Mutating a nanobody against a muconolactone isomerase domain

A loop phenylalanine is the landmark of this site, and the starting nanobody gathers several CDR3 side chains around it. It belongs to our target, a muconolactone isomerase domain-containing protein from a Saprospiraceae bacterium. Every structure and binding outcome here is a computational prediction, and none comes from an assay.

Target sequence: MSENGGNIRYMVEFTIPDDFTQEMAESIPAQRNKVETYFYNGKLLSYTLAADRSKLWAIFVCHSEAELINLIEKLPMTKYLDYNYNQILFHEMITKFPSFSLN

Starting nanobody: QVQLQESGGGLVQPGGSLRLSCAASGRTSSTYDMGWFRQAPGKGREFVASINSEVDYTDYTDSVKGRFTISRDNAKNTMYLQMNNLKPEDTATYYCARGWGFTPIRKEVAVEHWGQGTQVTVSS

In silico complex, binder last:
Amino acid sequence: MSENGGNIRYMVEFTIPDDFTQEMAESIPAQRNKVETYFYNGKLLSYTLAADRSKLWAIFVCHSEAELINLIEKLPMTKYLDYNYNQILFHEMITKFPSFSLN
Amino acid sequence: QVQLQESGGGLVQPGGSLRLSCAASGRTSSTYDMGWFRQAPGKGREFVASINSEVDYTDYTDSVKGRFTISRDNAKNTMYLQMNNLKPEDTATYYCARGWGFTPIRKEVAVEHWGQGTQVTVSS
Repeated sequence: MSENGGNIRYMVEFTIPDDFTQEMAESIPAQRNKVETYFYNGKLLSYTLAADRSKLWAIFVCHSEAELINLIEKLPMTKYLDYNYNQILFHEMITKFPSFSLN
Repeated sequence: QVQLQESGGGLVQPGGSLRLSCAASGRTSSTYDMGWFRQAPGKGREFVASINSEVDYTDYTDSVKGRFTISRDNAKNTMYLQMNNLKPEDTATYYCARGWGFTPIRKEVAVEHWGQGTQVTVSS
């Protein structure tokens, strides 16, 4: 049985500008909602913010580079950020211990 | 949803000390930035201090460095501001703040949730 339609995984790196604006702040509620939808639909596997707030990393699952760009561009905050991406060959992680959602 | 409740304000003489507390309720996480702003009568809110204990981050406005210390007890969901050597210029309503998460708190734009405020008055 095929995995979610031929799952291609991409690591996306967003660059967050130093000047945080009111427009960016106003987009955050919609951003949170879209991220939740992407998690629910299996399009997003991870969403990680650097401690210095300069970078945000996300792993997307999609059928093509064209779909990836569409998913990224539908995120409300994308228009305020720069981004680049690479296709992932493999991604290993501990999936059962410990869970960050338990606390 | 998230509620922030300040306490510990009051009247003190110049040179005195106060400790403000901010208790957070609702969804909690040590990853959120928290901070203090203050507003004197007739002025806008100004940044005082901020903390993110997950990454050992603290920041202070210049006029309070060395006199104020921000800290956080994640188990109690409570943030503190120890204010020593208080001056009349510190008189203001002090507001607890919790950030959006994408930038450290330094400006009002970084704040998602505000507390109700607690009054600090420094006078003879």

Numbering runs sequentially along each chain, with no antibody scheme. At the start, the binder's W100, F102, T103 and V109 lie against a largely nonpolar patch that includes the target's F20 and I28. The binder's D33 and E112 form salt bridges with the target's R53 and R32, respectively. Each step mutates the baseline, meaning the best design so far, and is compared with it.

1. N52I replaces a CDR2 asparagine that only grazes the target's R53. Computed binding goes down sharply, and the starting design remains the baseline. The mutant has no reliable docked arrangement, so there are no new contacts to read. The asparagine may help shape its loop, or a branched, greasy side chain may be a poor neighbor for the arginine.

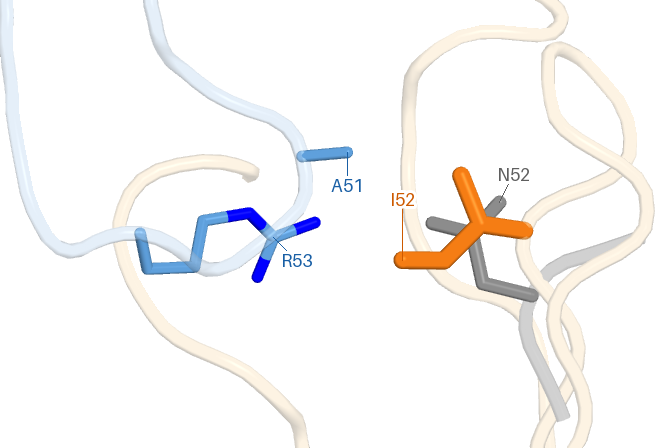
N52I near the target's A51 and R53, with the old side chain in gray, the new one in orange and target residues in blue. Here and below, any dashes link polar atoms that lie close in one sampled model; the discussion ignores those that don't recur across predictions.

2. V55I adds a carbon to the CDR2 valine resting on the target's A51. The design is predicted to bind better and becomes the baseline. Isoleucine still rests on A51, while in CDR3 the binder's G101 gains a backbone hydrogen bond to the target's R53 and F102 reaches the target's F20. A fuller nonpolar contact may help the neighboring loop settle.

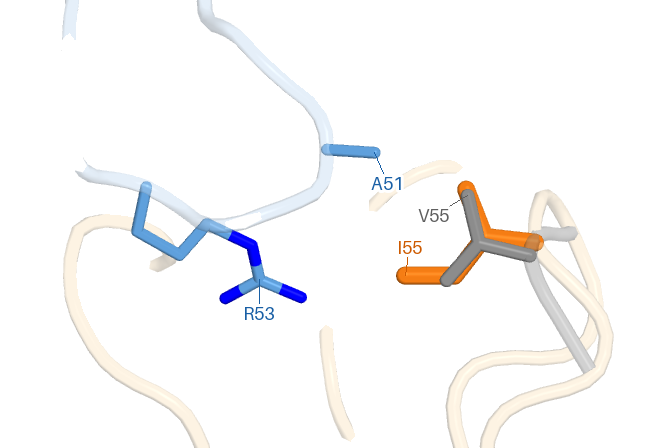
V55I with the target's A51 and R53.

3. V109T swaps a methyl for a hydroxyl where CDR3 leans on the target's F20, T21 and Q22. The result is a large predicted loss, so valine stays. Threonine hydrogen-bonds to the backbone of F20, but the valine's packing is gone, as is the bond from the binder's G101 to the target's R53. The new polar contact apparently cannot pay for the lost nonpolar fit.

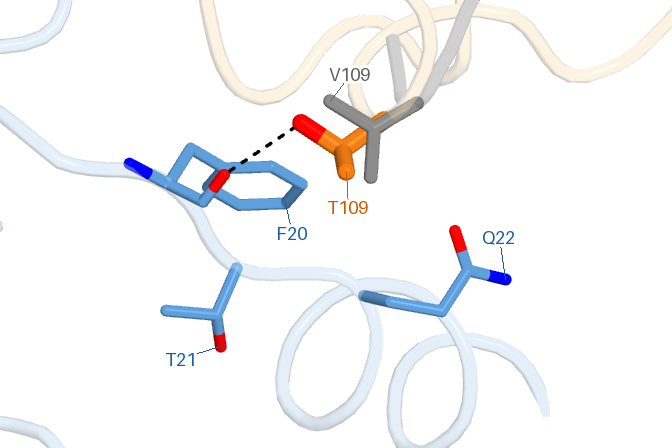
V109T with the target's F20, T21 and Q22.

4. A110S adds a hydroxyl to a CDR3 alanine that has no consistent contact with the target. This mutant ranks far worse and is dropped. It cannot be placed on the target with confidence, and the contacts do not say why. One possibility is that the alanine supports the loop's own shape.

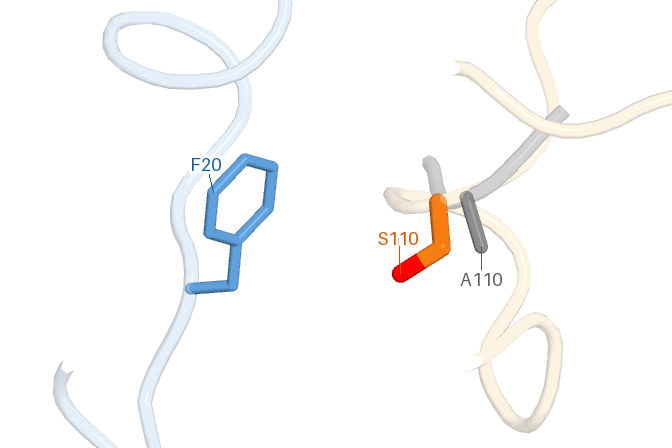
A110S with the target's F20.

5. F102W enlarges the CDR3 aromatic that sits against the target's F20, I28 and M77. Computed binding goes up, and the tryptophan is carried forward. It keeps those partners and also reaches the target's I16, Q31 and L56. This mostly hydrophobic pocket seems to have room that the double ring fills more completely.

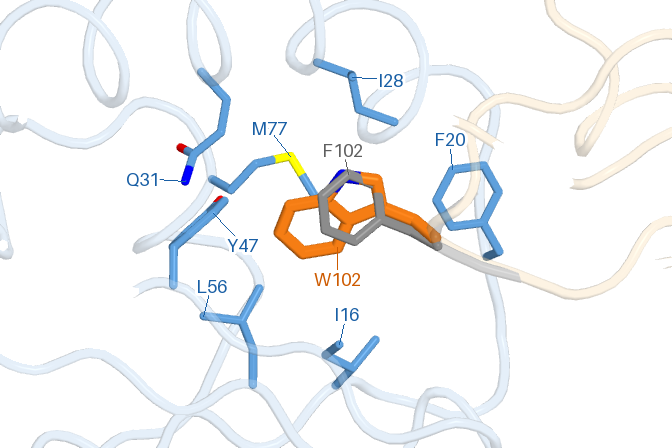
F102W among the target's I16, F20, I28, Q31, Y47, L56 and M77.

6. Y32D/G101S changes a CDR1 tyrosine with no lasting target contact and the CDR3 glycine whose backbone bonds to the target's R53. Together they give a predicted gain, and both join the baseline. The binder's D32 makes no steady contact either, S101 keeps the backbone bond, and W100 loses its backbone hydrogen bond to the target's R32. Serine might stiffen the loop, and aspartate might suit a site flanked by arginines, but this step cannot divide the credit.

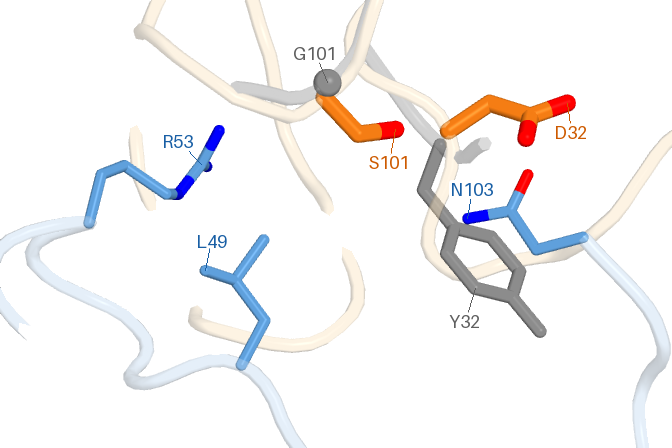
Y32D/G101S with the target's L49, R53 and N103.

7. D33S/V109L removes the CDR1 charge paired with the target's R53 and lengthens the valine on the target's F20, T21 and Q22. The pair is predicted to bind much worse, and neither mutation is kept. No dependable complex emerges. A missing salt bridge, crowding by the leucine or both could be responsible.

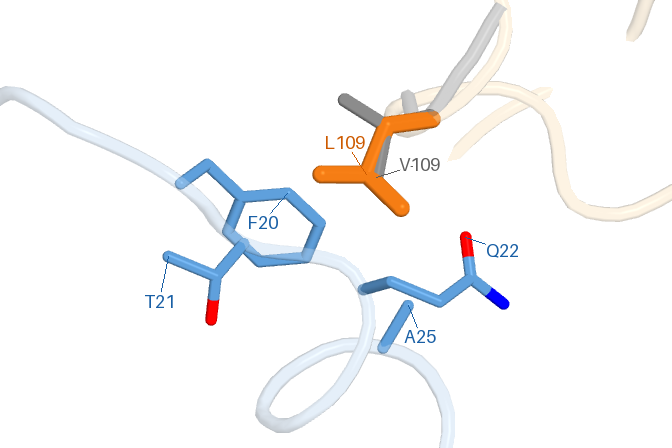
V109L, with the variant laid onto the earlier design's pose, beside the target's F20, T21, Q22 and A25.

8. V109F puts an aromatic ring in place of that same valine on the target's F20, T21 and Q22. Computed binding falls steeply, leaving the baseline unchanged. Phenylalanine touches the same residues, but the binder's W100 comes off the target's F20 and A25 and lies against R32. The extra bulk probably displaces the tryptophan. Taken with the threonine result, this suggests that position 109 needs to be both compact and nonpolar.

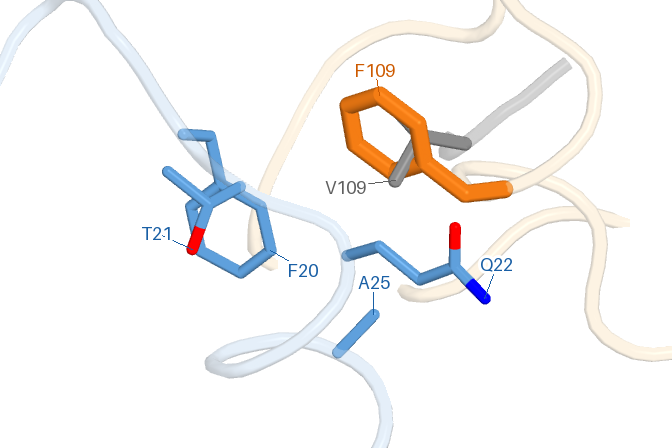
V109F with the target's F20, T21, Q22 and A25.

9. I55R brings a long, positive side chain to the CDR2 position that covers the target's A51. It ranks far below the baseline, which keeps its isoleucine. The prediction settles on no trustworthy binding mode. An alanine offers nothing to offset a charge, and the target's nearby R53 may repel it.

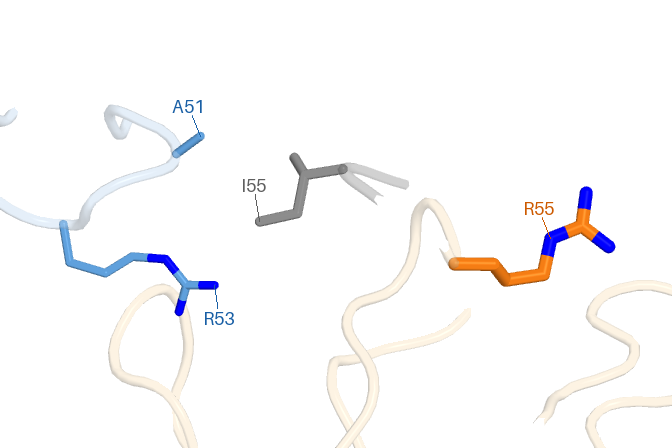
I55R, with the variant laid onto the earlier design's pose, beside the target's A51 and R53.

10. S29Q lengthens a CDR1 serine that brushes the target's S101 and N103, near the end of that chain. Computed binding is essentially unchanged, so the serine stays. Glutamine finds no regular partner on the target. The light contact it replaces seems to contribute little.

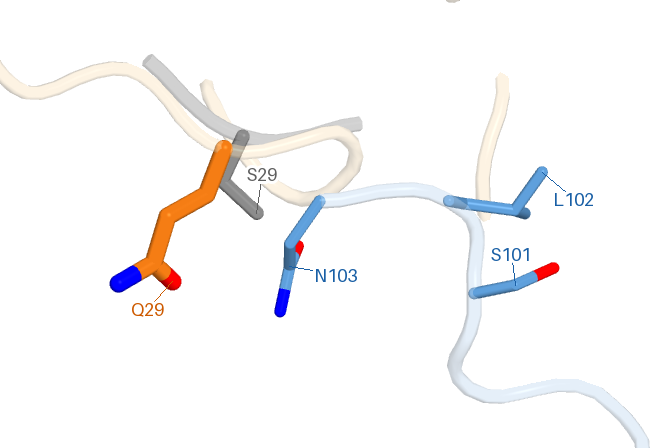
S29Q near the target's S101, L102 and N103.

11. W102F restores the original phenylalanine where the tryptophan now touches the target's I16, F20, I28, L56 and M77. The reversion is predicted to bind worse, and tryptophan is retained. The smaller ring picks up the target's L49 and keeps the other partners except I16. This agrees with step 5: in both backgrounds the larger ring is favored, plausibly because it spans more of the pocket.

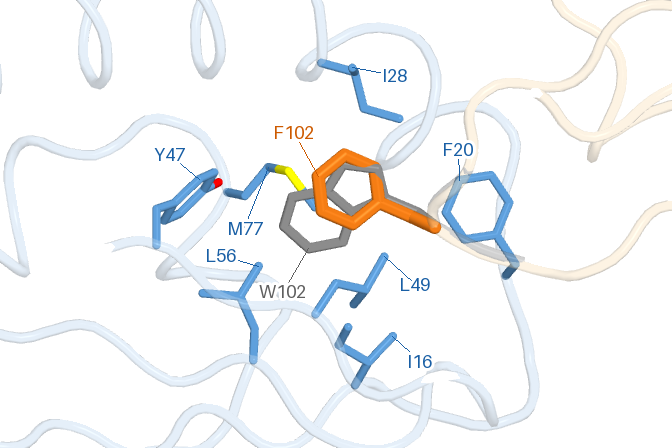
W102F among the target's I16, F20, I28, Y47, L49, L56 and M77.

12. T103V exchanges a hydroxyl for a methyl on the CDR3 threonine lying against the target's F20. This brings a predicted loss and is not adopted. Valine still touches F20, but the binder's W100 no longer does. Since the two side chains are close in shape, the hydroxyl may be helping to hold the loop in position. A nonpolar partner does not always call for a greasier residue.

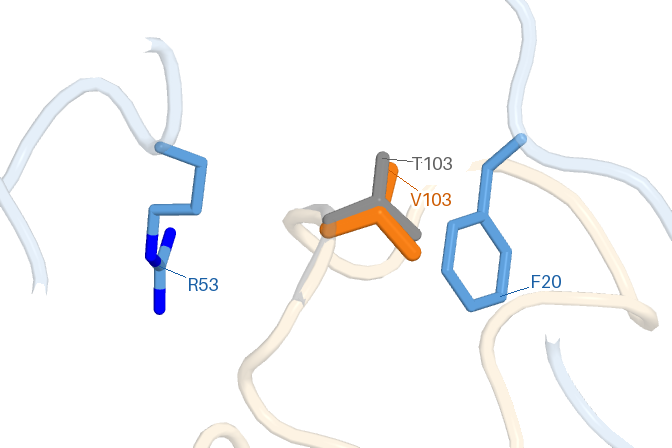
T103V with the target's F20 and R53.

13. R98K/S101R alters two CDR3 residues: an arginine close to the like charge of the target's R32, and the serine whose backbone bonds to the target's R53. Computed binding drops a long way, and both mutations are discarded. The complex is too uncertain for contacts to be assigned. Another positive charge near the target's arginines could be unwelcome, or lysine could fail to fill a structural role of R98. The two effects cannot be separated here.

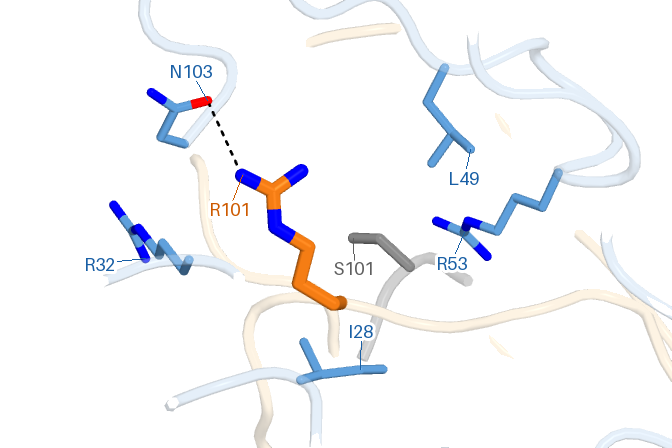
S101R with the target's I28, R32, L49, R53 and N103.

14. D33Q substitutes a longer, neutral amide for the aspartate that pairs with the target's R53. The mutant ranks much worse, so aspartate remains. Again no credible docking is found. Glutamine can form hydrogen bonds but not a salt bridge, and its length may also be wrong for the space. Losing this aspartate could therefore have been enough to account for step 7, though the leucine there is untested alone.

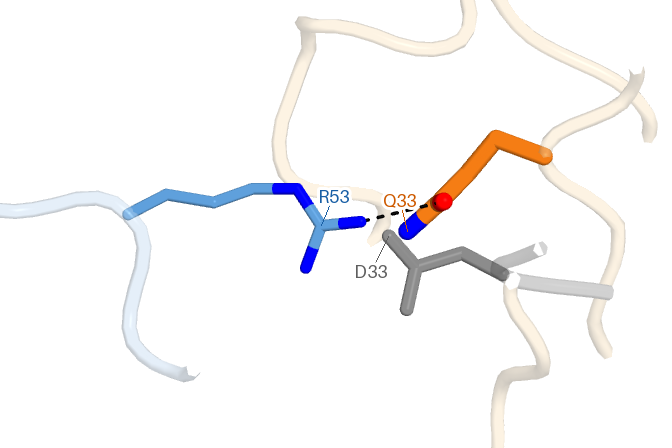
D33Q with the target's R53.

15. E112Y replaces the CDR3 glutamate that forms a salt bridge with the target's R32. A large predicted loss follows, and the baseline holds. Tyrosine makes no stable target contact. The binder's W100 leaves the target's F20 and A25 for R32, much as in step 8, and the binder's P104 loses touch with the target's R53. The salt bridge may hold R32 and CDR3 in the arrangement that the nonpolar contacts need.

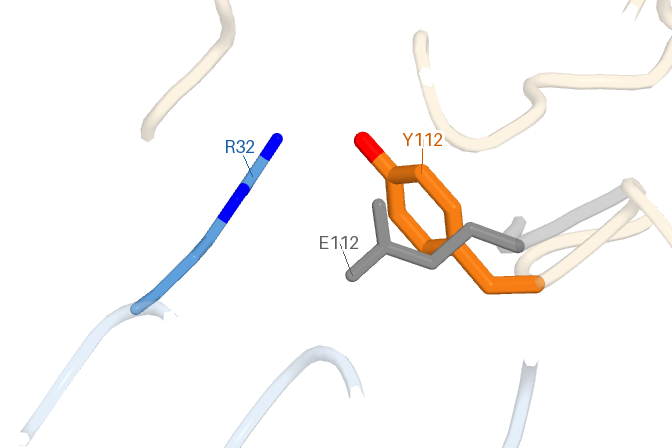
E112Y with the target's R32.

16. W100D puts a small acid in place of the CDR3 tryptophan spread over the target's F20, A25, I28 and P29. It is predicted to bind far worse and is set aside. Aspartate touches only I28 and forms no salt bridge with the target's nearby R32. The binder's P104 also parts from the target's R53, and V109 from F20 and T21. The broad ring likely both covers the nonpolar face of this helix and braces the rest of the loop.

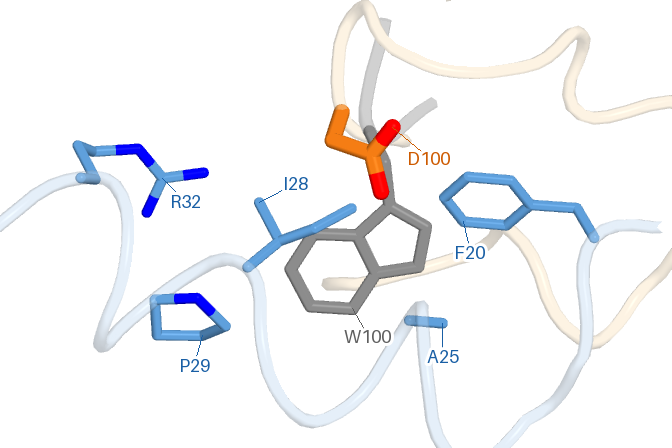
W100D with the target's F20, A25, I28, P29 and R32.

17. D32S removes the CDR1 charge introduced in step 6, at a position with no persistent target contact. Computed binding goes down, so the aspartate is kept. Serine also stays clear of the target, while the binder's W100 gains a contact with the target's R32. Direct contacts do not explain the loss, which may reflect longer-range attraction or loop shape. Aspartate is favored over serine here, but its advantage over the original tyrosine is not isolated.

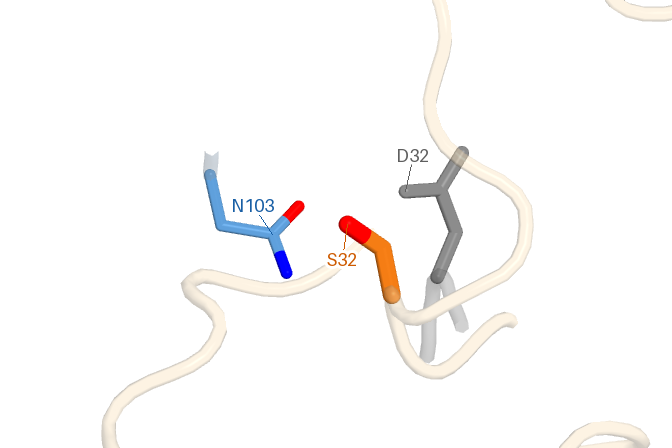
D32S with the target's N103.

18. D33E keeps the negative charge facing the target's R53 and extends the side chain by one carbon. The design ranks far worse, and aspartate stays in the baseline. Glutamate still makes the salt bridge, yet the binder's V109 loses contact with the target's T21. The longer reach may shift how the nanobody sits. Every replacement tried at position 33 points toward a need for aspartate's short length together with its charge.

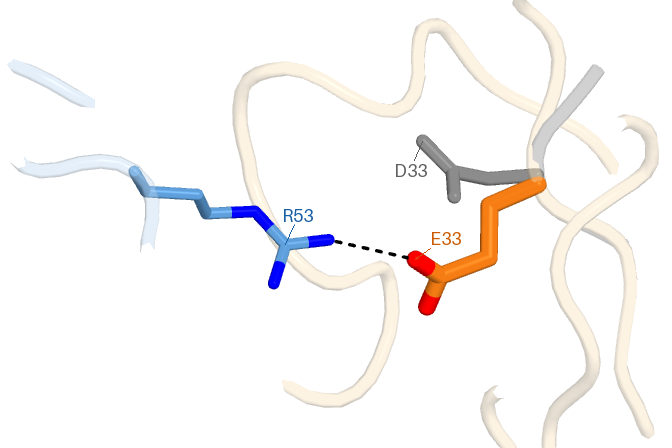
D33E with the target's R53, with the old binder laid onto the new pose.

The best design overall is the baseline reached in step 6, carrying Y32D/V55I/G101S/F102W. It ranks far better than the starting nanobody, and its interface is predicted with confidence.

Final nanobody: QVQLQESGGGLVQPGGSLRLSCAASGRTSSTDDMGWFRQAPGKGREFVASINSEIDYTDYTDSVKGRFTISRDNAKNTMYLQMNNLKPEDTATYYCARGWSWTPIRKEVAVEHWGQGTQVTVSS

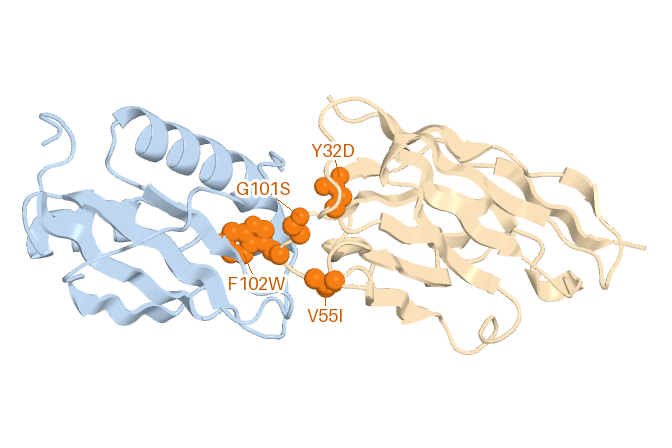
The whole final complex, with the target in pale blue, the binder in pale orange and the side chains that differ from the start as orange spheres.

For this target, the predictions favor a closely fitted nonpolar center with an acidic partner for each flanking arginine. In the center, the binder's W100 covers the target's F20, A25, I28 and P29, while W102 fills the pocket lined by the target's I16, F20, I28, L56 and M77. Around them, the preferred binder side chains are modest in size: valine at 109 against the target's F20, T21 and Q22, threonine at 103 against F20, and isoleucine at 55 over the target's A51.

The favored charge pairs are the binder's D33 with the target's R53, and the binder's E112 with the target's R32. R53 also meets the binder's P104 and the backbone of its S101. The binder's N52, A110 and D32 are worth keeping despite having little or no direct contact, whereas position 29 tolerates glutamine.

The predictions argue against shrinking either tryptophan, adding bulk or polarity at 109, neutralizing either salt bridge, lengthening D33, or placing a positive charge at 55. They also warn against mutations that draw the binder's W100 away from the target's F20, a shift that accompanies several predicted losses even when the mutated residue keeps its own contacts.